Client: The target is an (R)-specific enoyl-CoA hydratase from Alphaproteobacteria: MSLADVLTRNEFTWTPRQADFDAFARISGDDNPIHVDPAFSARTRFGRTVSHGMLLYARVFGHLEALYPGRKHDLQTLMFPNPSYADEELVLSFAESPDQPGRIMIEIRRSGDGAVTLSGTCDLGEMS

The starting minibinder has 63 residues: MSLEELKEEVDKAEEGGVSISEAARLFPAGFKIIEELEEVPPEALELFRRAVKILKKHIPNEY

Backbone model:
């Protein structure tokens, strides 16, 4: 068990489905074919449909609220280095930064190959 | 957060601009509200889409 695991580390799994991308496209208005059109996506470098970055962040936010109820979280960074595919399991990880108390390191990675699909940090405020 | 509260925050954000942190709280709150509704009013969808747009301005990466 690493020190980071002892200090506060929470992991969750989620396997997104094409229906999740389609629903988010309808709700958000972002219907870029890379998210919703498998035939189009098959011809891109991705080969398959990929999640909206904003859908990934919506999941992150829900976990932050559940993990840290009543605390503000001030998002500092958010990046989407690699695609998240339909029907492929993701691991969402939340860990307290060893260098900066109250800073939460956020990561989503693909279970299959460990590729990071979301990387971010937020600072927790006091209980409101 | 209620839809009325979300509308107030989105209006304010569009008027005066907001930090990434402020923007990052708007659309997920709306998304949670929408997920809980059996039938979603058009006003709620419009408001959610405005909130998404606000955050995207801080994060130009589209995928």
């Amino acid at each position: 068990m690493s020190l980071a695991d002892v200090l506060t580390r929470n992991e969750f799994t989620w396997t997104p489905r094409q229906a999740d991308f389609d629903a988010f496209a309808r709700i958000s208005g972002d219907d870029n074919p890379i998210h919703v059109d498998p035939a189009f996506s098959a011809r891109t470098r991705f080969g398959r449909t990929v999640s909206h970055g904003m859908l990934l962040y919506a999941r992150v936010f829900g976990h932050l609220e559940a993990l840290y109820p009543g605390r503000k979280h001030d998002l500092q960074t958010l990046m989407f280095p690699n695609p998240s595919y339909a029907d492929e399991e993701l691991v969402l990880s939340f860990a307290e930064s060893p260098d900066q108390p109250g800073r939460i390191m956020i990561e989503i990675r693909r279970s299959g190959d460990g590729a990071v699909t979301l990387s971010g940090t937020c600072d927790l405020g006091e209980m409101s | 957060m209620s839809l009325e509260e979300l509308k107030e925050e989105v209006d304010k954000a569009e008027e005066g601009g907001v930090s990434i942190s402020e923007a990052a709280r708007l659309f997920p709150a709306g998304f949670k509200i929408i997920e809980e509704l059996e039938e979603v009013p058009p006003e709620a969808l419009e408001l959610f889409r405005r909130a998404v747009k606000i955050l995207k301005k801080h994060i130009p990466n589209e995928y």

What is the site like?

Consultant: Binder helix 2 lies against target Phe24, Tyr57, Asp74 and Leu75, helix 3 against Ile27 and Met54, and the tail loop against Gly53 and Phe80. All structures and outcomes here are predictions, so experiments could disagree. Each trial alters the parent sequence, the best design so far.

Client: Binder Arg25, in helix 2, forms a salt bridge with target Asp74 but sits near positive Lys72. Will the target be bound less tightly after changing arginine 25 to glutamate?

Consultant: No, about equally tightly in the prediction, so the parent sequence stays. Glu25 has no steady partner, while binder Phe31 gains contact with target Ile27. Losing both attraction and repulsion may even out.

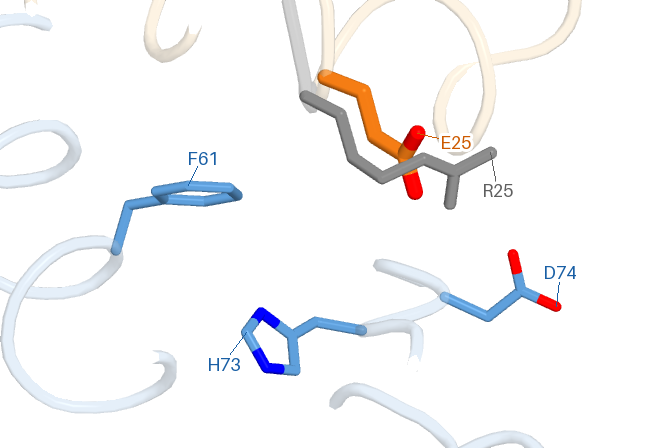
Arginine 25 (gray) to glutamate (orange), with target Phe61, His73 and Asp74 (blue). In every panel, a dashed line is a polar contact in that particular model; only those that persist from model to model count as bonds in the text.

Client: Binder Lys32, in helix 2, has no steady contact; Tyr63, in the tail, touches target Phe46, Asn82 and Pro83 and bonds backbone to backbone with Gly53. Does lysine 32 to isoleucine with tyrosine 63 to asparagine hurt?

Consultant: Yes, predicted binding suffers. Both new residues only graze the target, and binder Ala24 loses its hydrogen bond to target Tyr57. Lost aromatic packing is plausible, but neither change is isolated.

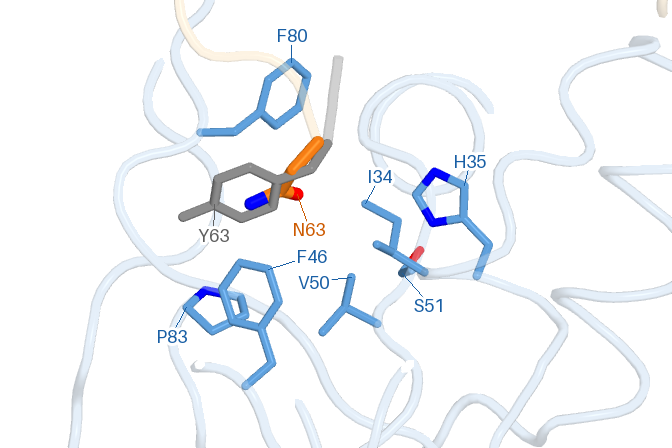
Tyrosine 63 to asparagine, with target Phe46, Phe80 and Pro83.

Client: Binder Glu62, in the tail, sits near target Asp30, also negative. Say whether glutamate 62 to glutamine with lysine 32 to threonine raises binding.

Consultant: It doesn't; modelled binding falls. Gln62 meets target Phe80, and Thr32 has no steady partner. These contacts don't explain the drop.

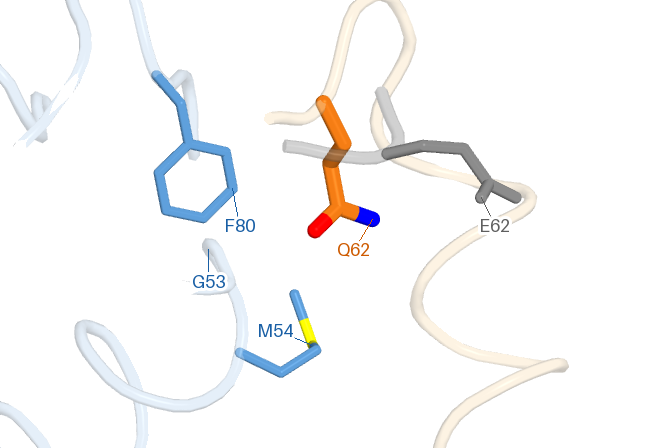
Glutamate 62 to glutamine, with target Gly53, Met54 and Phe80.

Client: Binder Phe31, in helix 2, lacks a lasting contact. Does the variant with phenylalanine 31 to tyrosine and glutamate 62 to isoleucine lose affinity?

Consultant: No, it gains predicted affinity and becomes the parent sequence. Tyr31 rests against target Phe24, Ile27 and Ala58, and Ile62 against Gly53, Met54 and Phe80. More buried nonpolar surface and less repulsion probably help, though the credit can't be divided.

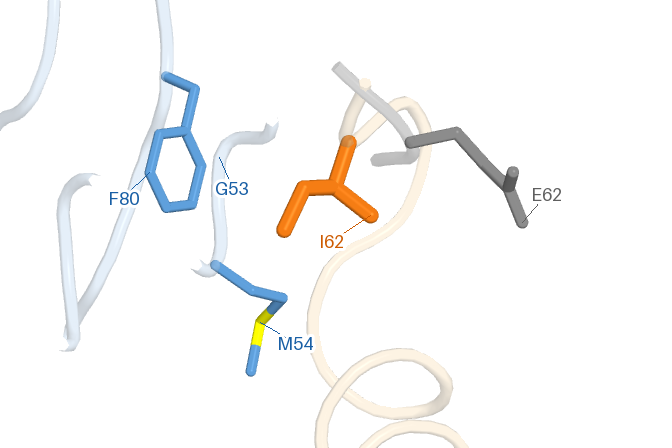
Glutamate 62 to isoleucine, with target Gly53, Met54 and Phe80.

Client: Binder Phe48, in helix 3, touches target Ile27 and Ser28; Ile59, in the tail, touches Leu78 and Phe80. Is binding impaired by phenylalanine 48 to lysine with isoleucine 59 to methionine?

Consultant: Yes, severely in the prediction, which yields no reliable arrangement of the complex. A charge on a nonpolar patch could be costly, but either change may contribute.

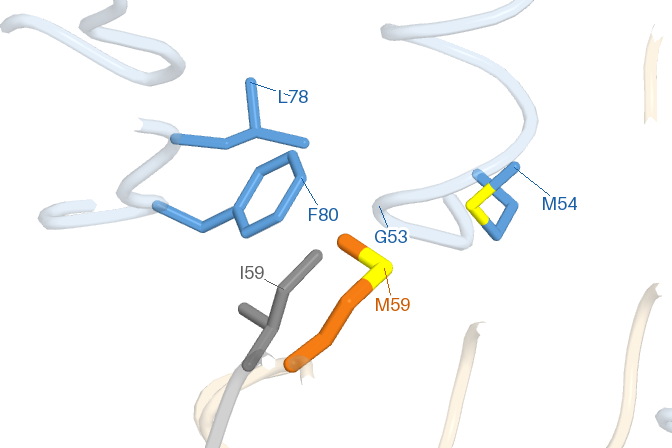
Isoleucine 59 to methionine, with target Met54, Leu78 and Phe80.

Client: Binder Phe27, in helix 2, sits among target Phe24, Met54, Tyr57 and Ala58. Will the target be held less tightly after phenylalanine 27 to leucine?

Consultant: Yes, less tightly, as modelled. Leu27 keeps only target Met54 and Ala58, suggesting that it is too small to reach the aromatic neighbours.

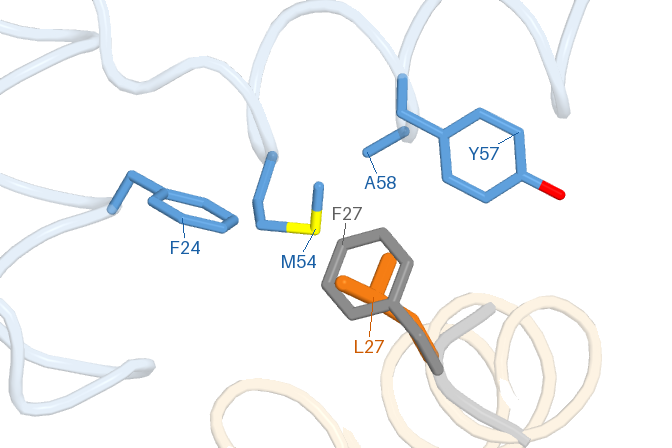
Phenylalanine 27 to leucine, with target Phe24, Met54, Tyr57 and Ala58.

Client: Binder Ala24, in helix 2, touches target Tyr57 and Leu75, and its backbone hydrogen-bonds to that tyrosine. Before I order alanine 24 to serine, does it hurt binding?

Consultant: Yes, binding is expected to suffer. Ser24 keeps the bond and the Leu75 contact but stops packing against Tyr57. A hydroxyl may suit this snug, nonpolar spot poorly.

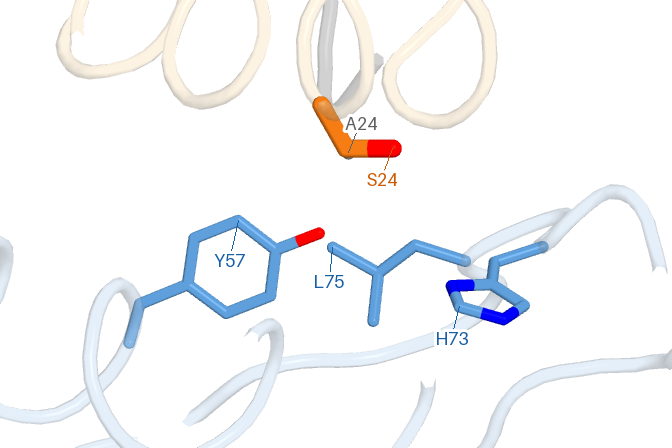
Alanine 24 to serine, with target Tyr57, His73 and Leu75.

Client: Binder Arg49, in helix 3, hydrogen-bonds to the backbone of target Arg26 and Ile27 and touches Ser28 and Gly29. Say whether arginine 49 to tyrosine with alanine 24 to tryptophan raises binding.

Consultant: It doesn't; computed binding falls sharply, and the binder can't be placed with confidence. Crowding by tryptophan and the loss of arginine's bonds could both matter.

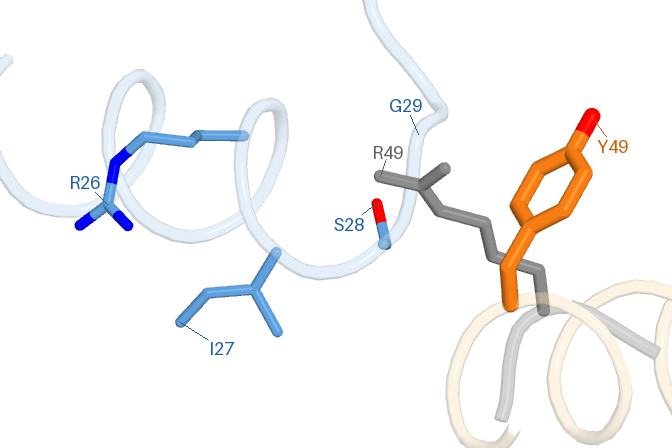
Arginine 49 to tyrosine, with target Arg26, Ile27, Ser28 and Gly29.

Client: Binder Ile59 lies against target Leu78 and Phe80. Does isoleucine 59 to tryptophan cost affinity?

Consultant: Yes, predicted affinity is lost. Trp59 reaches target Leu75 and Thr77 and bonds to Leu78's backbone, but leaves Phe80. Binder Ile20, Ser21 and Ala24 also lose interactions, so the bulky ring may displace helix 2.

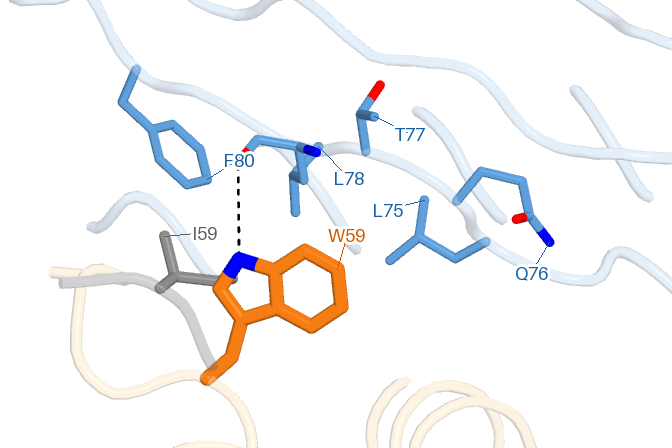
Isoleucine 59 to tryptophan, with target Leu75, Thr77, Leu78 and Phe80.

Client: Binder Arg25 now leans on target Lys72 while still pairing with Asp74. Is binding impaired by arginine 25 to glutamate in this parent sequence?

Consultant: Yes, modelled binding is impaired. Glu25 forms a salt bridge with target Lys72 instead, apparently a poor trade. The same change is neutral in the starting design, so context seems to matter.

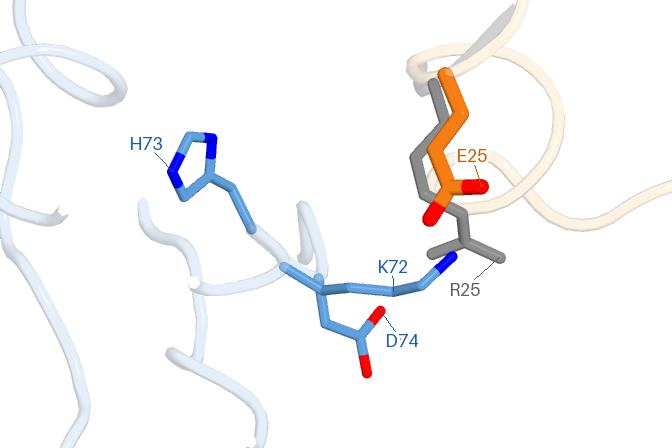
Arginine 25 to glutamate, with target Lys72, His73 and Asp74.

Client: Binder Ile20, in helix 2, touches target Leu75. Will the target be bound less tightly after isoleucine 20 to methionine?

Consultant: No, more tightly by prediction, and Met20 joins the parent sequence. It touches target Leu78 as well as Leu75, probably because its longer, flexible chain reaches further along that strand.

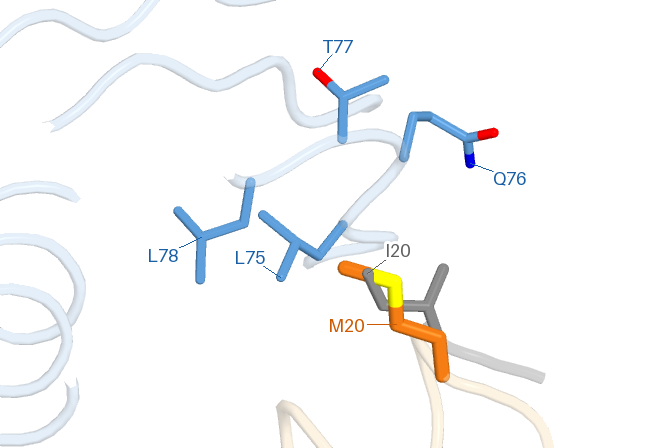
Isoleucine 20 to methionine, with target Leu75, Thr77 and Leu78.

Client: Binder Asn61, in the tail, has no steady target partner. Does asparagine 61 to glycine hurt binding?

Consultant: Yes, computed binding suffers. Gly61 has no partner either, so contacts offer no explanation; glycine may loosen the loop.

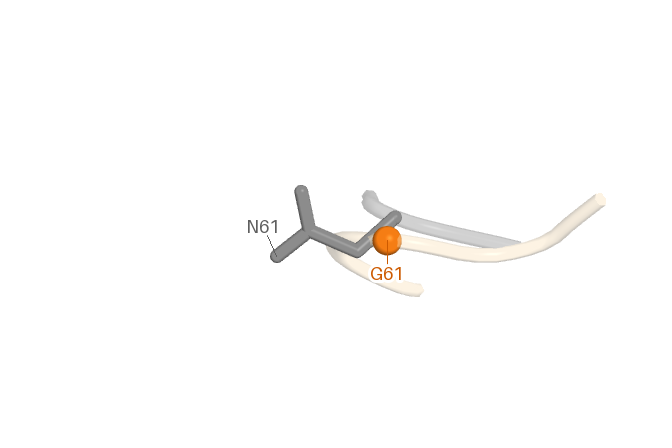
Asparagine 61 to glycine, with no target residue near enough to draw.

Client: Binder Arg49 still bonds to the target backbone at Arg26 and Ile27. Say whether arginine 49 to tyrosine alone raises binding.

Consultant: It doesn't; it greatly lowers predicted binding. Tyr49 still touches target Ser28 and Gly29, but the hydrogen bonds vanish. Arginine's ability to donate to backbone carbonyls looks important.

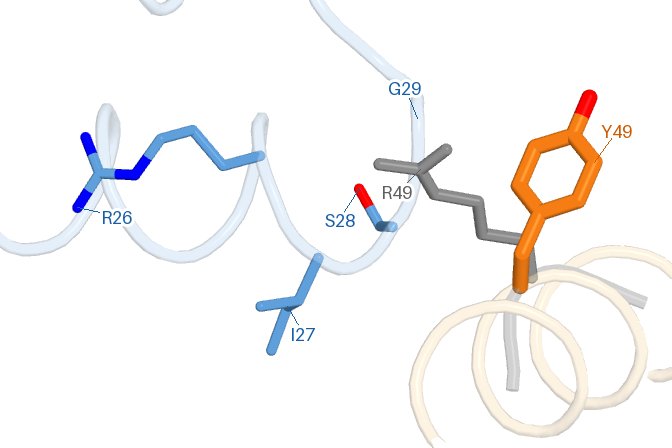
Arginine 49 to tyrosine, with target Arg26, Ile27, Ser28 and Gly29.

Client: Binder Arg25 now also bonds to the backbone of target His73; Leu55, in helix 3, touches target Met54 and Tyr57. Does the variant with arginine 25 to aspartate and leucine 55 to phenylalanine lose affinity?

Consultant: Yes, modelled affinity drops. Phe55 adds target Leu75 and Leu78, but Asp25 merely brushes His73. The lost salt bridge may outweigh the added packing, though this trial can't separate them.

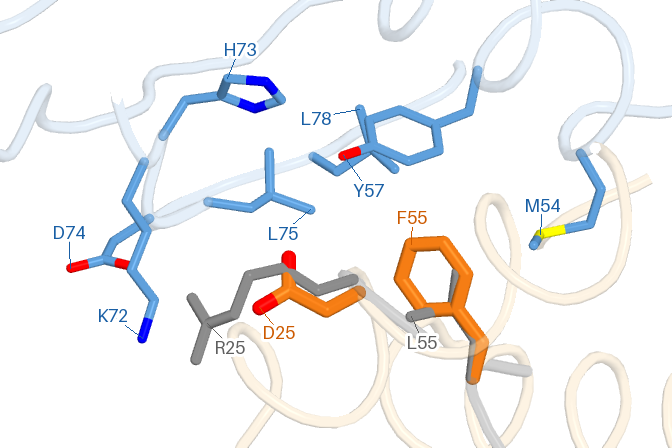
Leucine 55 to phenylalanine and arginine 25 to aspartate, with target Met54, Tyr57, His73 and Asp74.

Client: Binder Ala24 sits against target Tyr57 and Leu75, and Ile62 against Gly53, Met54 and Phe80. Is binding impaired by alanine 24 to valine with isoleucine 62 to leucine?

Consultant: Yes, heavily, according to the prediction. Both keep those neighbours, but the bond to target Tyr57 disappears, and binder Ser21 and Arg25 lose contacts. Branched valine may push helix 2 away, although leucine could share the blame.

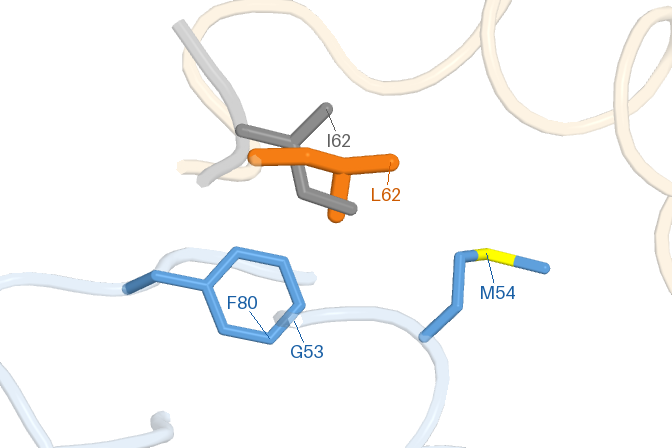
Isoleucine 62 to leucine, with target Gly53, Met54 and Phe80.

Client: Binder Arg25 engages target Lys72, His73 and Asp74. Will the target be held less tightly after arginine 25 to tryptophan?

Consultant: Yes, far less tightly, as computed. Trp25 touches target Phe61 and Lys72 and keeps the His73 bond. Like the acidic replacements, it forfeits the Asp74 salt bridge, which packing apparently can't replace.

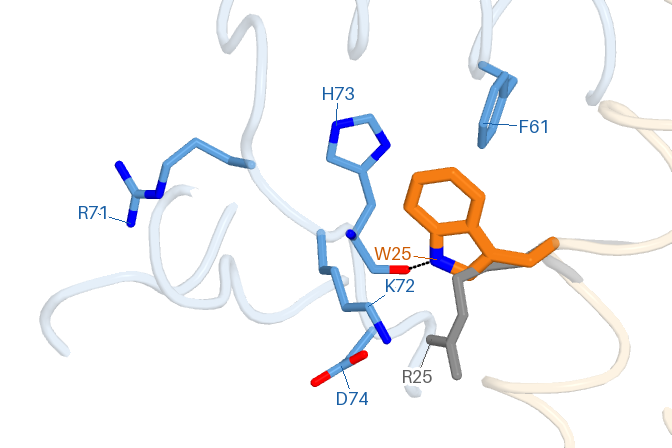
Arginine 25 to tryptophan, with target Phe61, Lys72, His73 and Asp74.

Client: Binder Phe27 remains among target Phe24, Met54, Tyr57 and Ala58. Does phenylalanine 27 to tyrosine hurt binding?

Consultant: Yes, predicted binding suffers. Tyr27 keeps those neighbours and bonds to Met54's backbone, while binder Arg25 loses its bond to target His73. Burying the hydroxyl may cost more than the new bond repays.

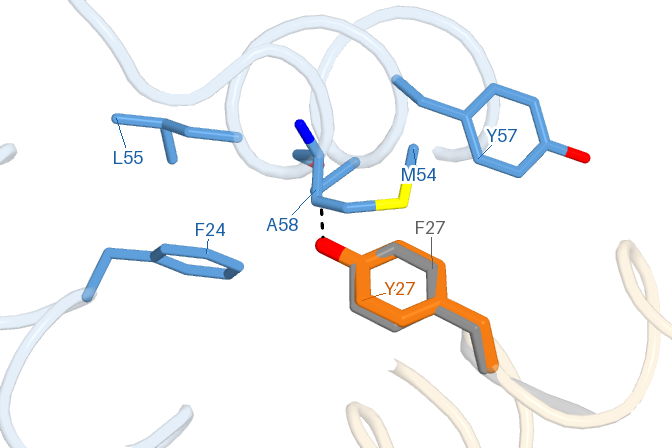
Phenylalanine 27 to tyrosine, with target Phe24, Met54, Tyr57 and Ala58.

Client: Unlike Phe27, binder Pro60, in the tail, makes no lasting contact. Say whether phenylalanine 27 to valine with proline 60 to lysine raises binding.

Consultant: It doesn't; expected binding falls steeply. Val27 only skims target Met54, and Lys60 finds no partner. An underfilled pocket would fit the leucine result, but losing proline's stiffness may also count.

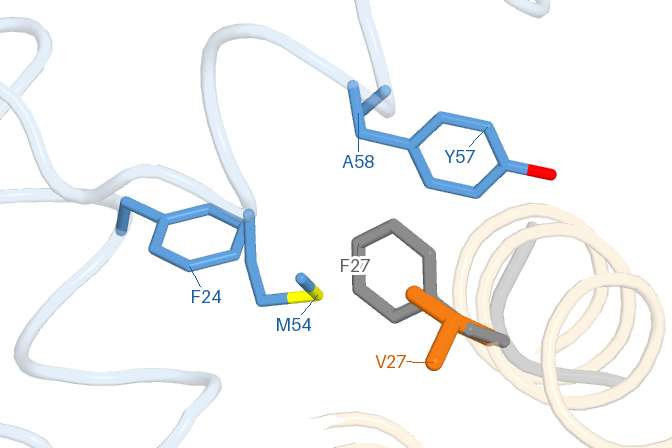
Phenylalanine 27 to valine, with target Phe24, Met54, Tyr57 and Ala58.

Client: Binder Pro28, in helix 2, touches target Phe61. Does proline 28 to asparagine cost affinity?

Consultant: No, predicted affinity rises, and the change is kept. Asn28 retains target Phe61 and hydrogen-bonds to Tyr57 and His73, while binder Lys32 gains a salt bridge with target Glu65. Binder Ala24 and Arg25 lose their hydrogen bonds, so asparagine may serve those same partners better.

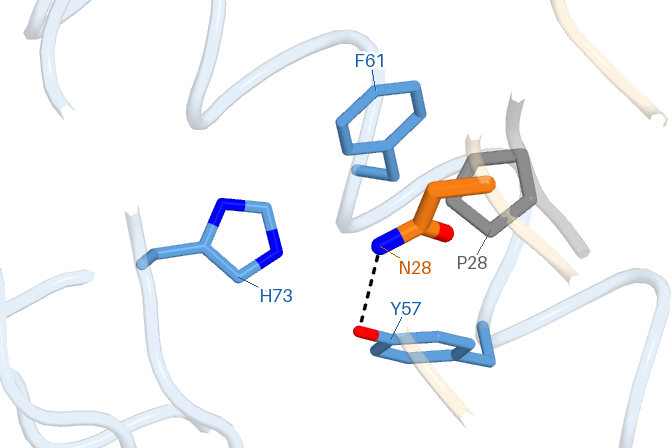
Proline 28 to asparagine, with target Tyr57, Phe61 and His73.

Client: Which design is best overall?

Consultant: The one carrying Met20, Asn28, Tyr31 and Ile62, predicted to bind far better than the start: MSLEELKEEVDKAEEGGVSMSEAARLFNAGYKIIEELEEVPPEALELFRRAVKILKKHIPNIY

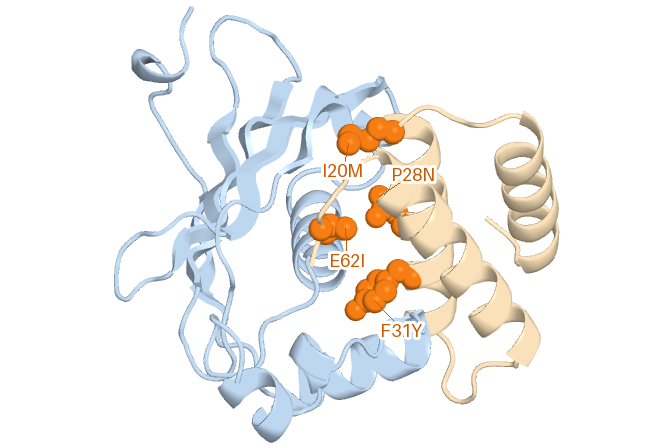
The final complex, with the target pale blue, the binder pale orange and changed side chains as orange spheres.

Client: What does this target want from a binder?

Consultant: The predictions favor well-fitted hydrophobic side chains: binder Phe27, Tyr31 and Phe48 around target Phe24, Met20 and a small Ala24 against target Leu75, and Ile59 and Ile62 against target Phe80, followed by an aromatic Tyr63. The evidence for positions 31, 48, 62 and 63 comes only from paired changes.

They also favor specific polar partners: binder Arg49 for the target backbone at Arg26 and Ile27, Arg25 for target Asp74, and Asn28 for target Tyr57 and His73. They argue against replacing either binder arginine, enlarging Ala24, shrinking Phe27 or giving it a hydroxyl, and placing tryptophan at 59 or glycine at 61.